Interviewer: The target is a DUF6194 domain-containing protein from Actinomycetes: MKADQVRTYIVERFPDLMVAENFGDIFFIYDPHGDLPPKRQMPFATIVVGDTYDSTSALATDGAFRLNIGLTKDTYLSLFGPVPTIRDENGVYATDYDYTVRDQLMPHPIYAGQHWACVVAPGVETFEALTPLLAEAYGFAARKDANWRARGRSGATGDNSGAVDGDPESR

The starting nanobody, numbered sequentially like the target, is: EVQLVESGGGLVQPGGSLRLSCAASGGISSSYLMGWFRQAPGKEREFVAAILASSGTTAYADSVKGRFTISADNSKNTAYLQMNSLKPEDTAVYYCAKFTVRGSFDWGQGTLVTVSS

The predicted pose of the binder on its target:
């Protein structure tokens, strides 16, 4: 798969997105009304094309991309077991995974503690088989948005804006 | 060492139905991301459906949407593909795929579905 093919799949399949781009990186954010405040503009999936934010997957050496997906806790645990707890000096989780391997779905090297998974340069069959993960991540983002708006409409006492800023497992 | 075994293939007339099953053999069944692919003679293998059994979230190829239903029984480590309103174009070998903890998919050996009058 190429990064543009993955982007096209996501934007054609999942409505109501803000698609932000920065240095070739792509951030998919559920924003059904185009009105999310900046601190709530958290992606449910991202495409990273270089080593600008981290170098754990060695993307710059061959022009590969990494697809990152924000999973629910239950889904992450069912696929990978317990989240890693030990980080190296660069904040990368110390696991038995080789984060440079292509076409392999694995815990995110930095954000696995928030139940993020990733795949570097997925093949077509791998990408197609993981598309339920994208659908769940999108649906999870939509539920978080609906819950946030329901609290805002029901009164100020339920406002947890700092606690729900796009990754509920991290908070 | 885990093997996936597909069953339920066969010959069926156009408009008919079949139900495919995919069971893991060899004892290990921790993954809940499963899918079905198919390959007609002389063509590339193509996606049919996938399910995330933990939530029941599914995905389908456009060519089968509305006719095929993927489901899973976690207690039996089995995925199912209900195929309704079958067409001659659905003739293929159907392969089960299951996500492993090593981050790749294991593949079954396939089951033949023939849709012909």
């Amino acid at each position: 798969m190429k990064a543009d093919q993955v982007r096209t799949y996501i934007v054609e399949r999942f409505p109501d997105l803000m698609v932000a781009e920065n240095f070739g990186d792509i951030f998919f954010i559920y924003d059904p009304h185009g009105d999310l405040p900046p601190k709530r503009q958290m992606p449910f999936a991202t495409i990273v094309v270089g080593d600008t934010y981290d170098s754990t997957s060695a993307l710059a050496t061959d022009g590969a991309f990494r697809l990152n997906i924000g999973l629910t806790k239950d889904t992450y645990l069912s696929l990978f077991g317990p989240v890693p707890t030990i980080r190296d000096e660069n904040g990368v989780y110390a696991t038995d995974y080789d984060y440079t391997v292509r076409d392999q779905l694995m815990p995110h090297p930095i954000y696995a503690g928030q139940h993020w998974a990733c795949v570097v340069a997925p093949g077509v069959e791998t990408f197609e088989a993981l598309t339920p993960l994208l659908a769940e991540a999108y649906g999870f983002a939509a539920r978080k948005d609906a819950n946030w708006r329901a609290r805002g409409r029901s009164g100020a006492t339920g406002d947890n804006s700092g606690a729900v800023d796009g990754d509920p497992e991290s908070r | 060492e885990v093997q996936l075994v597909e069953s339920g293939g066969g010959l069926v007339q156009p408009g008919g139905s079949l139900r495919l099953s995919c069971a893991a053999s060899g004892g290990i069944s921790s993954s809940y991301l499963m899918g079905w692919f198919r390959q007609a003679p002389g063509k590339e293998r193509e996606f049919v459906a996938a399910i995330l059994a933990s939530s029941g979230t599914t995905a389908y190829a456009d060519s089968v949407k509305g006719r095929f239903t993927i489901s899973a029984d976690n207690s039996k480590n089995t995925a199912y593909l209900q195929m309704n309103s079958l067409k001659p174009e659905d003739t293929a070998v159907y392969y089960c795929a299951k996500f492993t903890v090593r981050g790749s998919f294991d593949w079954g050996q396939g089951t033949l579905v023939t849709v012909s009058s």

Designer: Every structure here is computed, and every verdict on binding is a prediction from a modelled interface, not a measurement.

Interviewer: Is a candidate with M34A and S54I predicted to bind more tightly than the starting design?

Designer: Yes, more tightly, and it becomes the parent. In CDR2, S54 hydrogen-bonds to target T75, whereas I54 packs against D74 and T75. CDR1 position 34 makes no steady contact either way. The larger nonpolar surface at 54 may help, though the substitutions aren't separated.

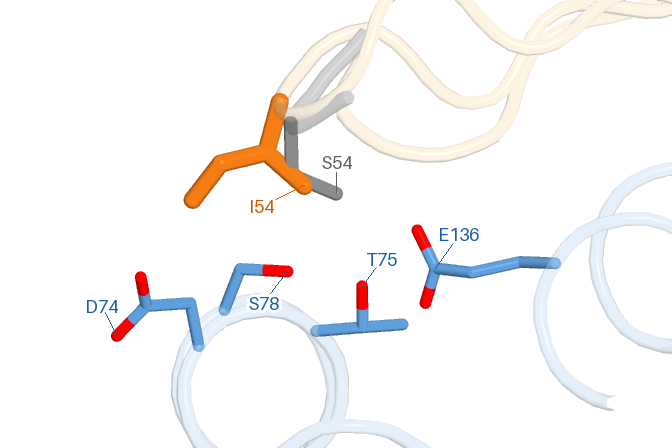
S54I beside target D74 and T75, with the old side chain gray, the new one orange and target residues blue. These views use one predicted model apiece and draw its polar contacts as dashes; the discussion ignores those that don't recur across predictions.

Interviewer: Do I51T and F99K reduce predicted binding?

Designer: Yes, sharply, with no reliable binding pose. In the parent, I51 only grazes target P132, but F99 in CDR3 rests against target L79, F80 and L105. Putting a charge into that hydrophobic patch is the likelier cause.

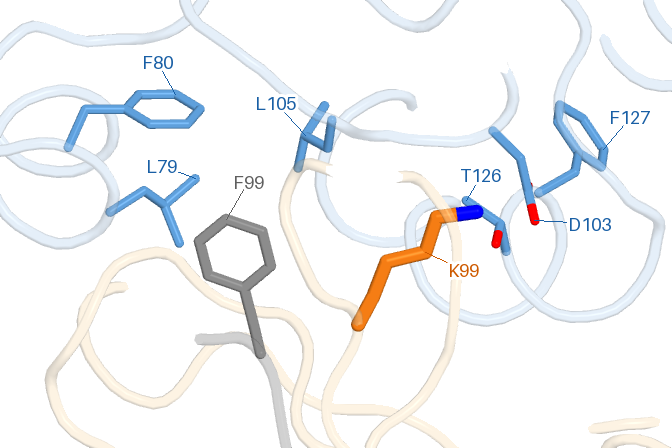
F99K laid onto the parent's pose, near target L79, F80 and L105.

Interviewer: Summarise the consequence of T58M with G103F.

Designer: Reduced predicted binding. Position 58 skims target P132 either way. G103 makes a backbone-to-backbone hydrogen bond with target L105, while F103 merely brushes Q104. Binder V101 also loses its backbone bond to target Y97, so the ring may unsettle CDR3.

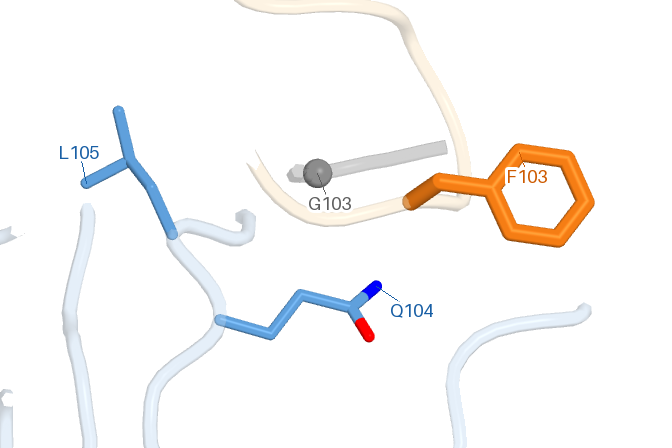
G103F near target Q104 and L105.

Interviewer: Should S31I with V101R bind more tightly than the parent?

Designer: Yes, it is predicted to, and both carry forward. Position 31 has no steady contact before or after. R101 keeps valine's backbone bond to target Y97, packs against L79 and hydrogen-bonds to the backbone of S78 and L79. Binder F37 also picks up target E128. Arginine's reach could help, but its share is uncertain.

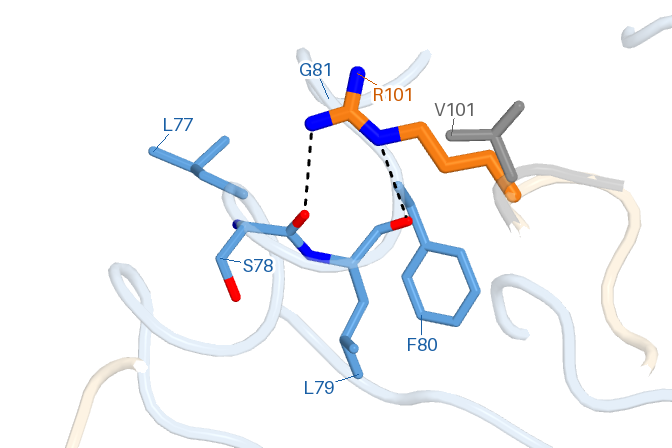
V101R beside target S78 and L79.

Interviewer: Do I51V and R102K reduce binding?

Designer: No, predicted binding holds, and the parent stays. Both are conservative changes at the margins: old and new residues alike only graze the target, 51 at P132 and 102 at Q104.

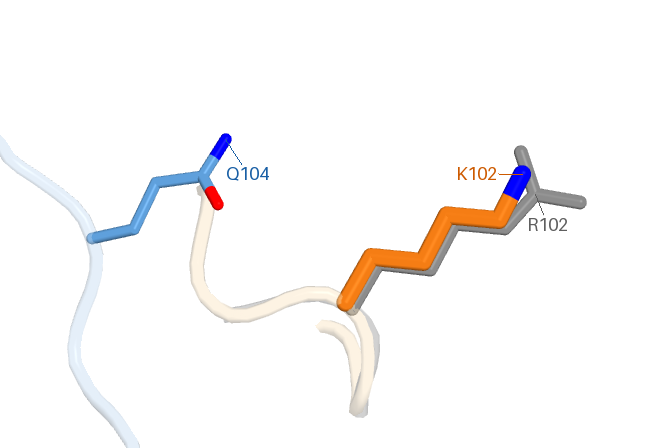
R102K near target Q104.

Interviewer: What follows from Y32I with F105H?

Designer: Greatly reduced predicted binding. I32 keeps tyrosine's contact with target S78 and adds L79. In CDR3, F105 packs against target A129, whereas H105 meets T126. Binder F99 shifts from target L79 and F80 to T126 and A129. Polar histidine may suit this spot poorly, but the contacts don't settle the cause.

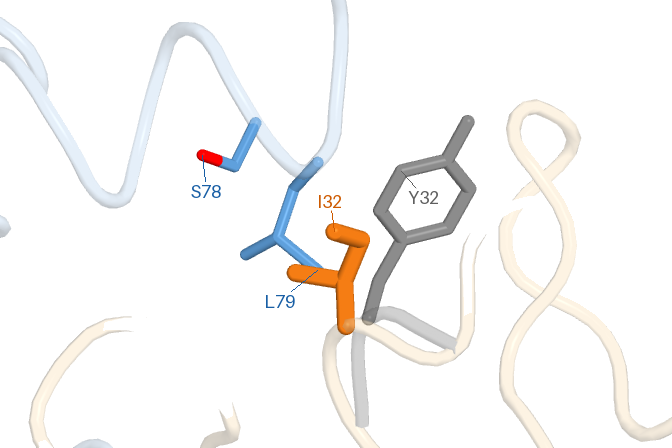
Y32I beside target S78 and L79.

Interviewer: Does A50R with G103L bind more tightly?

Designer: No, predicted binding is far weaker, and no dependable pose emerges. The parent's A50, in CDR2, fits against target A129 and P132, while G103 bonds to the backbone of target L105. Either larger side chain could crowd these close approaches.

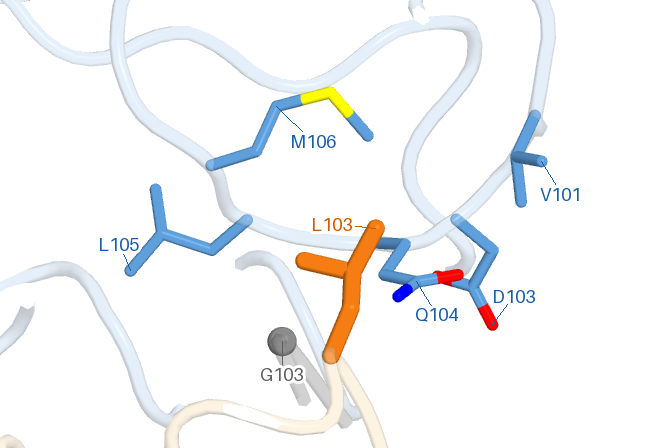
G103L laid onto the parent's pose, near target Q104 and L105.

Interviewer: Do Y32D and S55R reduce binding?

Designer: No, it holds in the prediction, and neither is kept. D32 hydrogen-bonds to target S78, where tyrosine packs. R55 replaces serine's hydrogen bond to target E136 with a salt bridge and also bonds to T72. Meanwhile binder R101 loses its bond to target S78, so gains and losses may cancel.

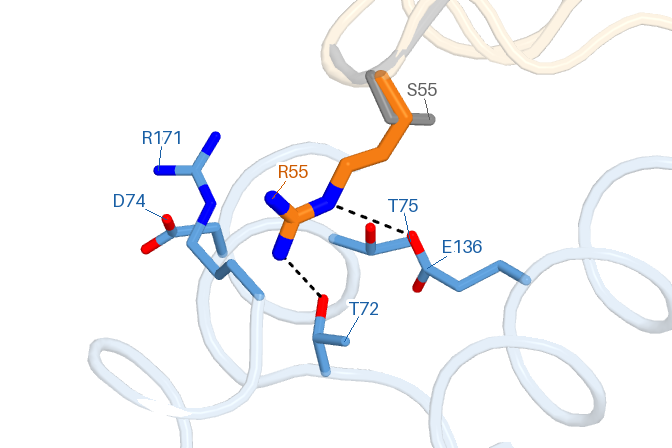
S55R near target T72 and E136.

Interviewer: Summarise L33F with S104D.

Designer: Reduced predicted binding. L33 in CDR1 packs against target L130, P132 and L133, and phenylalanine adds L79 and A129. Position 104 only skims target Q104 either way. However, binder I54 loses target T75, F37 loses E128, and R101 loses its bond to S78. The ring may gain contacts at its neighbours' expense, though the added negative charge could also matter.

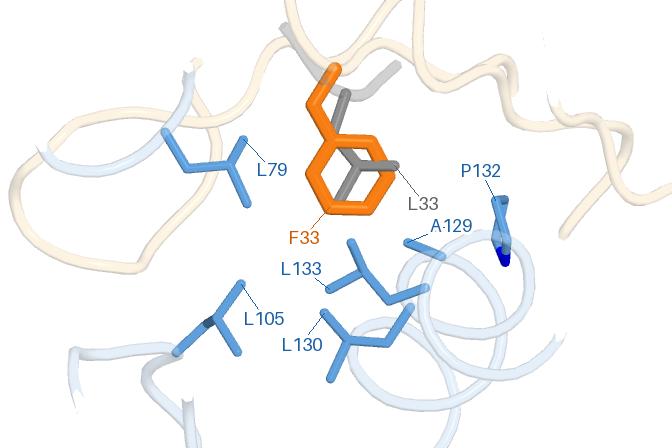
L33F among target L79, A129, L130, P132 and L133.

Interviewer: Is Y32G with F105L tighter than the parent?

Designer: Yes, tighter in the prediction, and it is the new parent. G32 gives up tyrosine's packing on target S78 and just grazes L79. Binder L105 keeps phenylalanine's contact with target A129 and adds E125. Binder F99 moves from target L79 and F80 to T126, A129 and L130. A similar shift accompanies Y32I with F105H, so that alone can't explain the gain. A smaller but still hydrophobic residue at 105 may fit better.

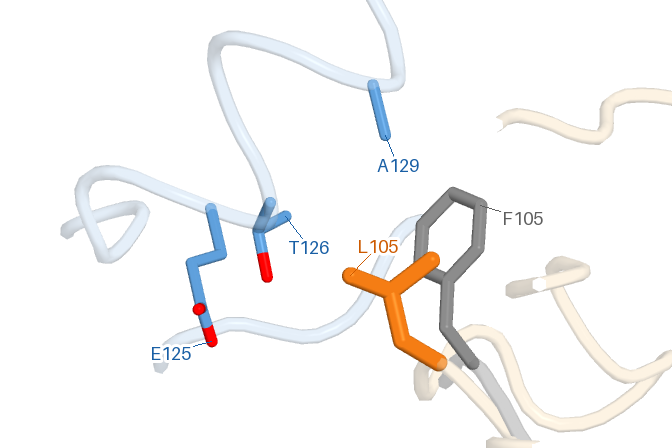
F105L beside target E125, T126 and A129.

Interviewer: Do T57F and T58A reduce binding?

Designer: No, predicted binding holds, and the parent stays. T57 in CDR2 packs against target P132 and A135, and phenylalanine covers A135 and E136 instead, apparently an even trade. Position 58 still only brushes P132.

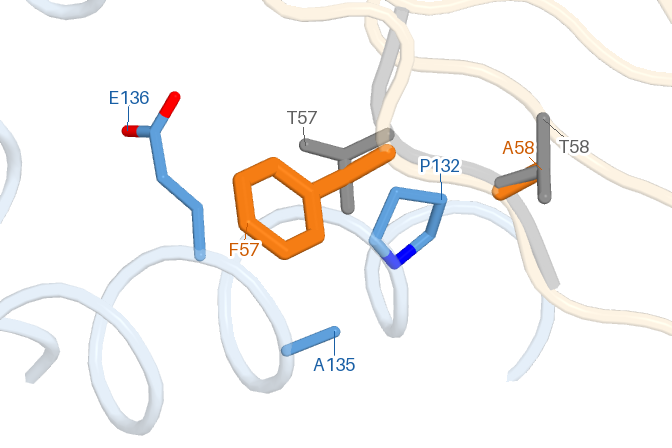
T57F and T58A near target P132, A135 and E136.

Interviewer: What is the consequence of T58S with R101K?

Designer: Unaltered predicted binding, so neither is adopted. Position 58 stays marginal. In this parent, R101 hydrogen-bonds to the backbone of target L79 and F80 and packs against F80. Lysine retains only the backbone bond to Y97, and binder I54 loses target T75. Arginine's extra contacts seem to matter less than they look.

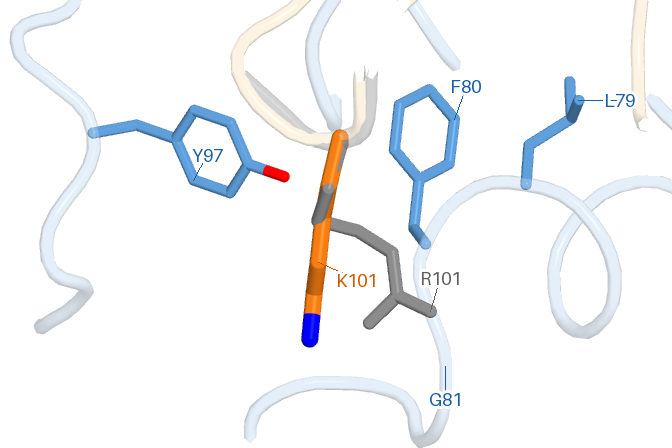
R101K near target L79, F80 and Y97.

Interviewer: Does R101S with S104R bind more tightly?

Designer: No, predicted binding is essentially unchanged, and the parent stays. S101 likewise keeps only the bond to target Y97. R104 goes beyond serine's light touch, packing against target Q104 and bonding to the backbone of target R102 and D103. The binder's own R102 gains a salt bridge to target D96 and a backbone bond to Q104, all without net benefit.

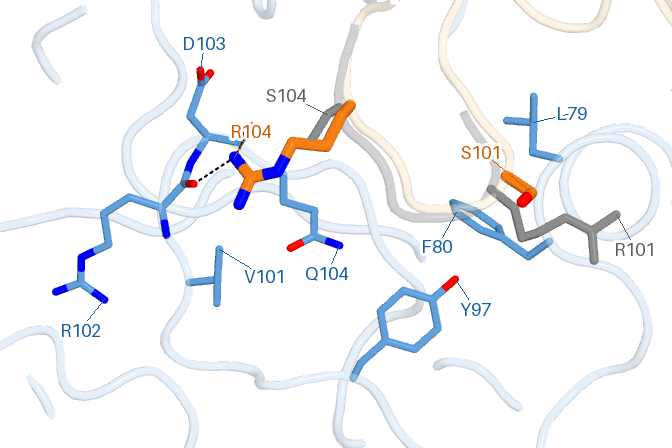
R101S and S104R near target Y97, R102, D103 and Q104.

Interviewer: Do G32E and S104R reduce binding?

Designer: No, it is predicted to hold, and neither carries forward. E32 packs against target S78, which glycine doesn't reach, but binder I54 loses that contact. R104 again packs against target Q104, and binder R102 regains a backbone bond there. Both substituted positions seem tolerant.

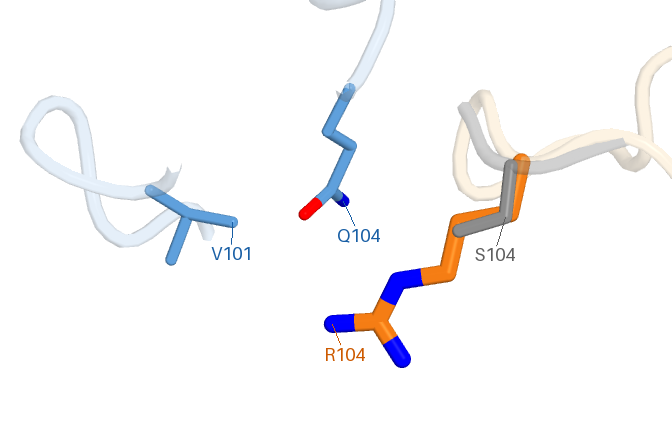
S104R near target V101 and Q104.

Interviewer: Summarise L33K with T57W.

Designer: Greatly reduced predicted binding. K33 touches target L79 and L133 but loses leucine's contacts with L130 and P132. W57 leaves target P132 for E136 and G139, keeping A135. Binder A50 also loses target A129, and I54 loses T75. Since an aromatic at 57 is tolerated in the T57F candidate, I suspect the charge amid hydrophobic residues.

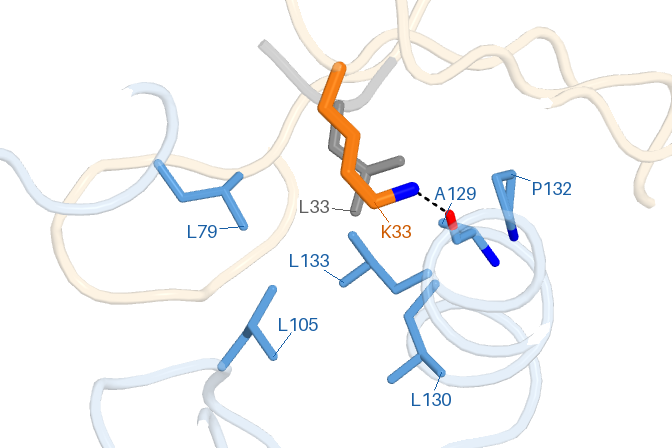
L33K among target L79, L130, P132 and L133.

Interviewer: Is A50D with T57R a tighter binder?

Designer: No, predicted binding is weaker. D50 keeps alanine's contacts with target A129 and P132, but presses a charge against nonpolar surface. R57 swaps target P132 for E136 and sits near the like-charged R143. Binder L33 also loses target L130. Either charge could be costly.

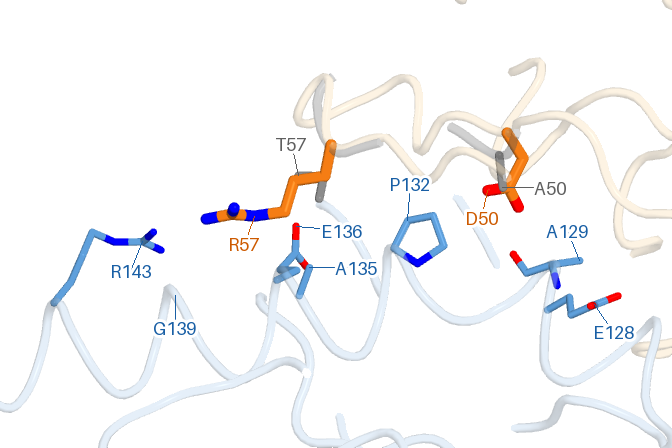
T57R and A50D near target A129, P132, E136 and R143.

Interviewer: Do A50W and G103L reduce binding?

Designer: Yes, greatly, according to the prediction. W50 keeps target A129 and P132 and adds a hydrogen bond to the A129 backbone. L103 preserves glycine's bond to target L105 and packs against F80, Y97, L105 and M106. Yet binder L33 loses target L130, F37 loses A129, and R101 loses its bond to Y97. The extra bulk probably disturbs the surrounding fit.

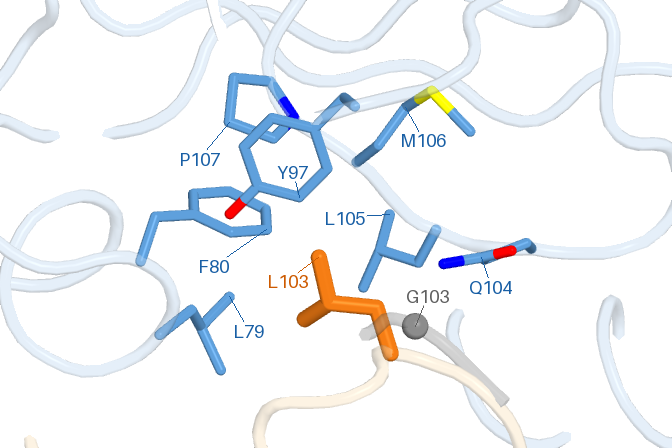
G103L among target F80, Y97, L105 and M106.

Interviewer: What do A34M and R101S do?

Designer: They leave predicted binding unaltered, and the parent stays. Position 34 still has no steady contact. S101 loses arginine's hydrogen bonds and packing, and only grazes target Y97. The contacts don't explain why this costs so little, but neither A34 nor R101 appears essential.

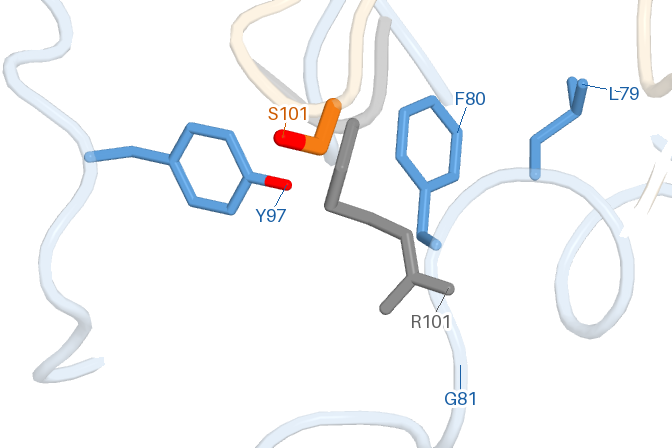
R101S near target L79, F80 and Y97.

Interviewer: Which design is best overall?

Designer: The current parent, carrying S31I, Y32G, M34A, S54I, V101R and F105L. It has a confidently modelled interface and is predicted to bind far better than the start. Its sequence is: EVQLVESGGGLVQPGGSLRLSCAASGGISSIGLAGWFRQAPGKEREFVAAILAISGTTAYADSVKGRFTISADNSKNTAYLQMNSLKPEDTAVYYCAKFTRRGSLDWGQGTLVTVSS

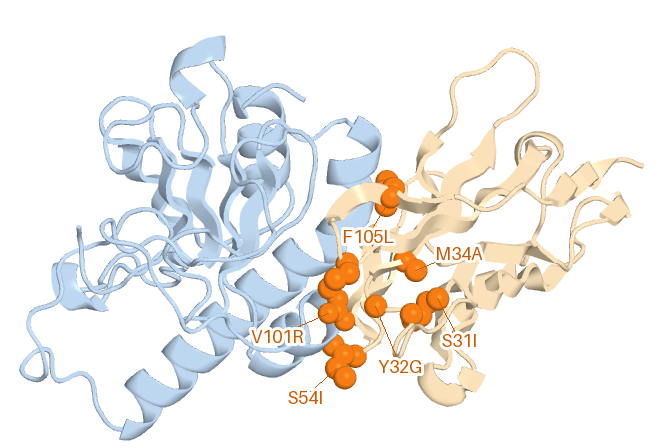
The final complex, with the target pale blue, the binder pale orange and side chains that differ from the start as orange spheres.

Interviewer: What does this target want from a binder?

Designer: The predictions favor close hydrophobic packing along the target's helical stretch from E125 to E136. That means leucine at binder 33 against target L130, P132 and L133, a small alanine at 50 against A129 and P132, and phenylalanine at 99 against L105, T126, A129 and L130. They also favor leucine at binder 105, isoleucine at 54 against target D74, T75 and S78, and glycine at 103, bonded to the backbone of target L105.

Untested support comes from binder L52 and framework residues F37, F47, A59 and W107, along with R45's salt bridge to target E125. Binder positions 32, 55, 58, 101, 102 and 104 appear more permissive, and extra polar contacts there bring no consistent predicted gain.

With the caveat that substitutions come in pairs, the predictions favor avoiding charge at binder 33, 50 and 99, bulk at 33, 50 and 103, histidine at 105, and a positive charge at 57 near target R143.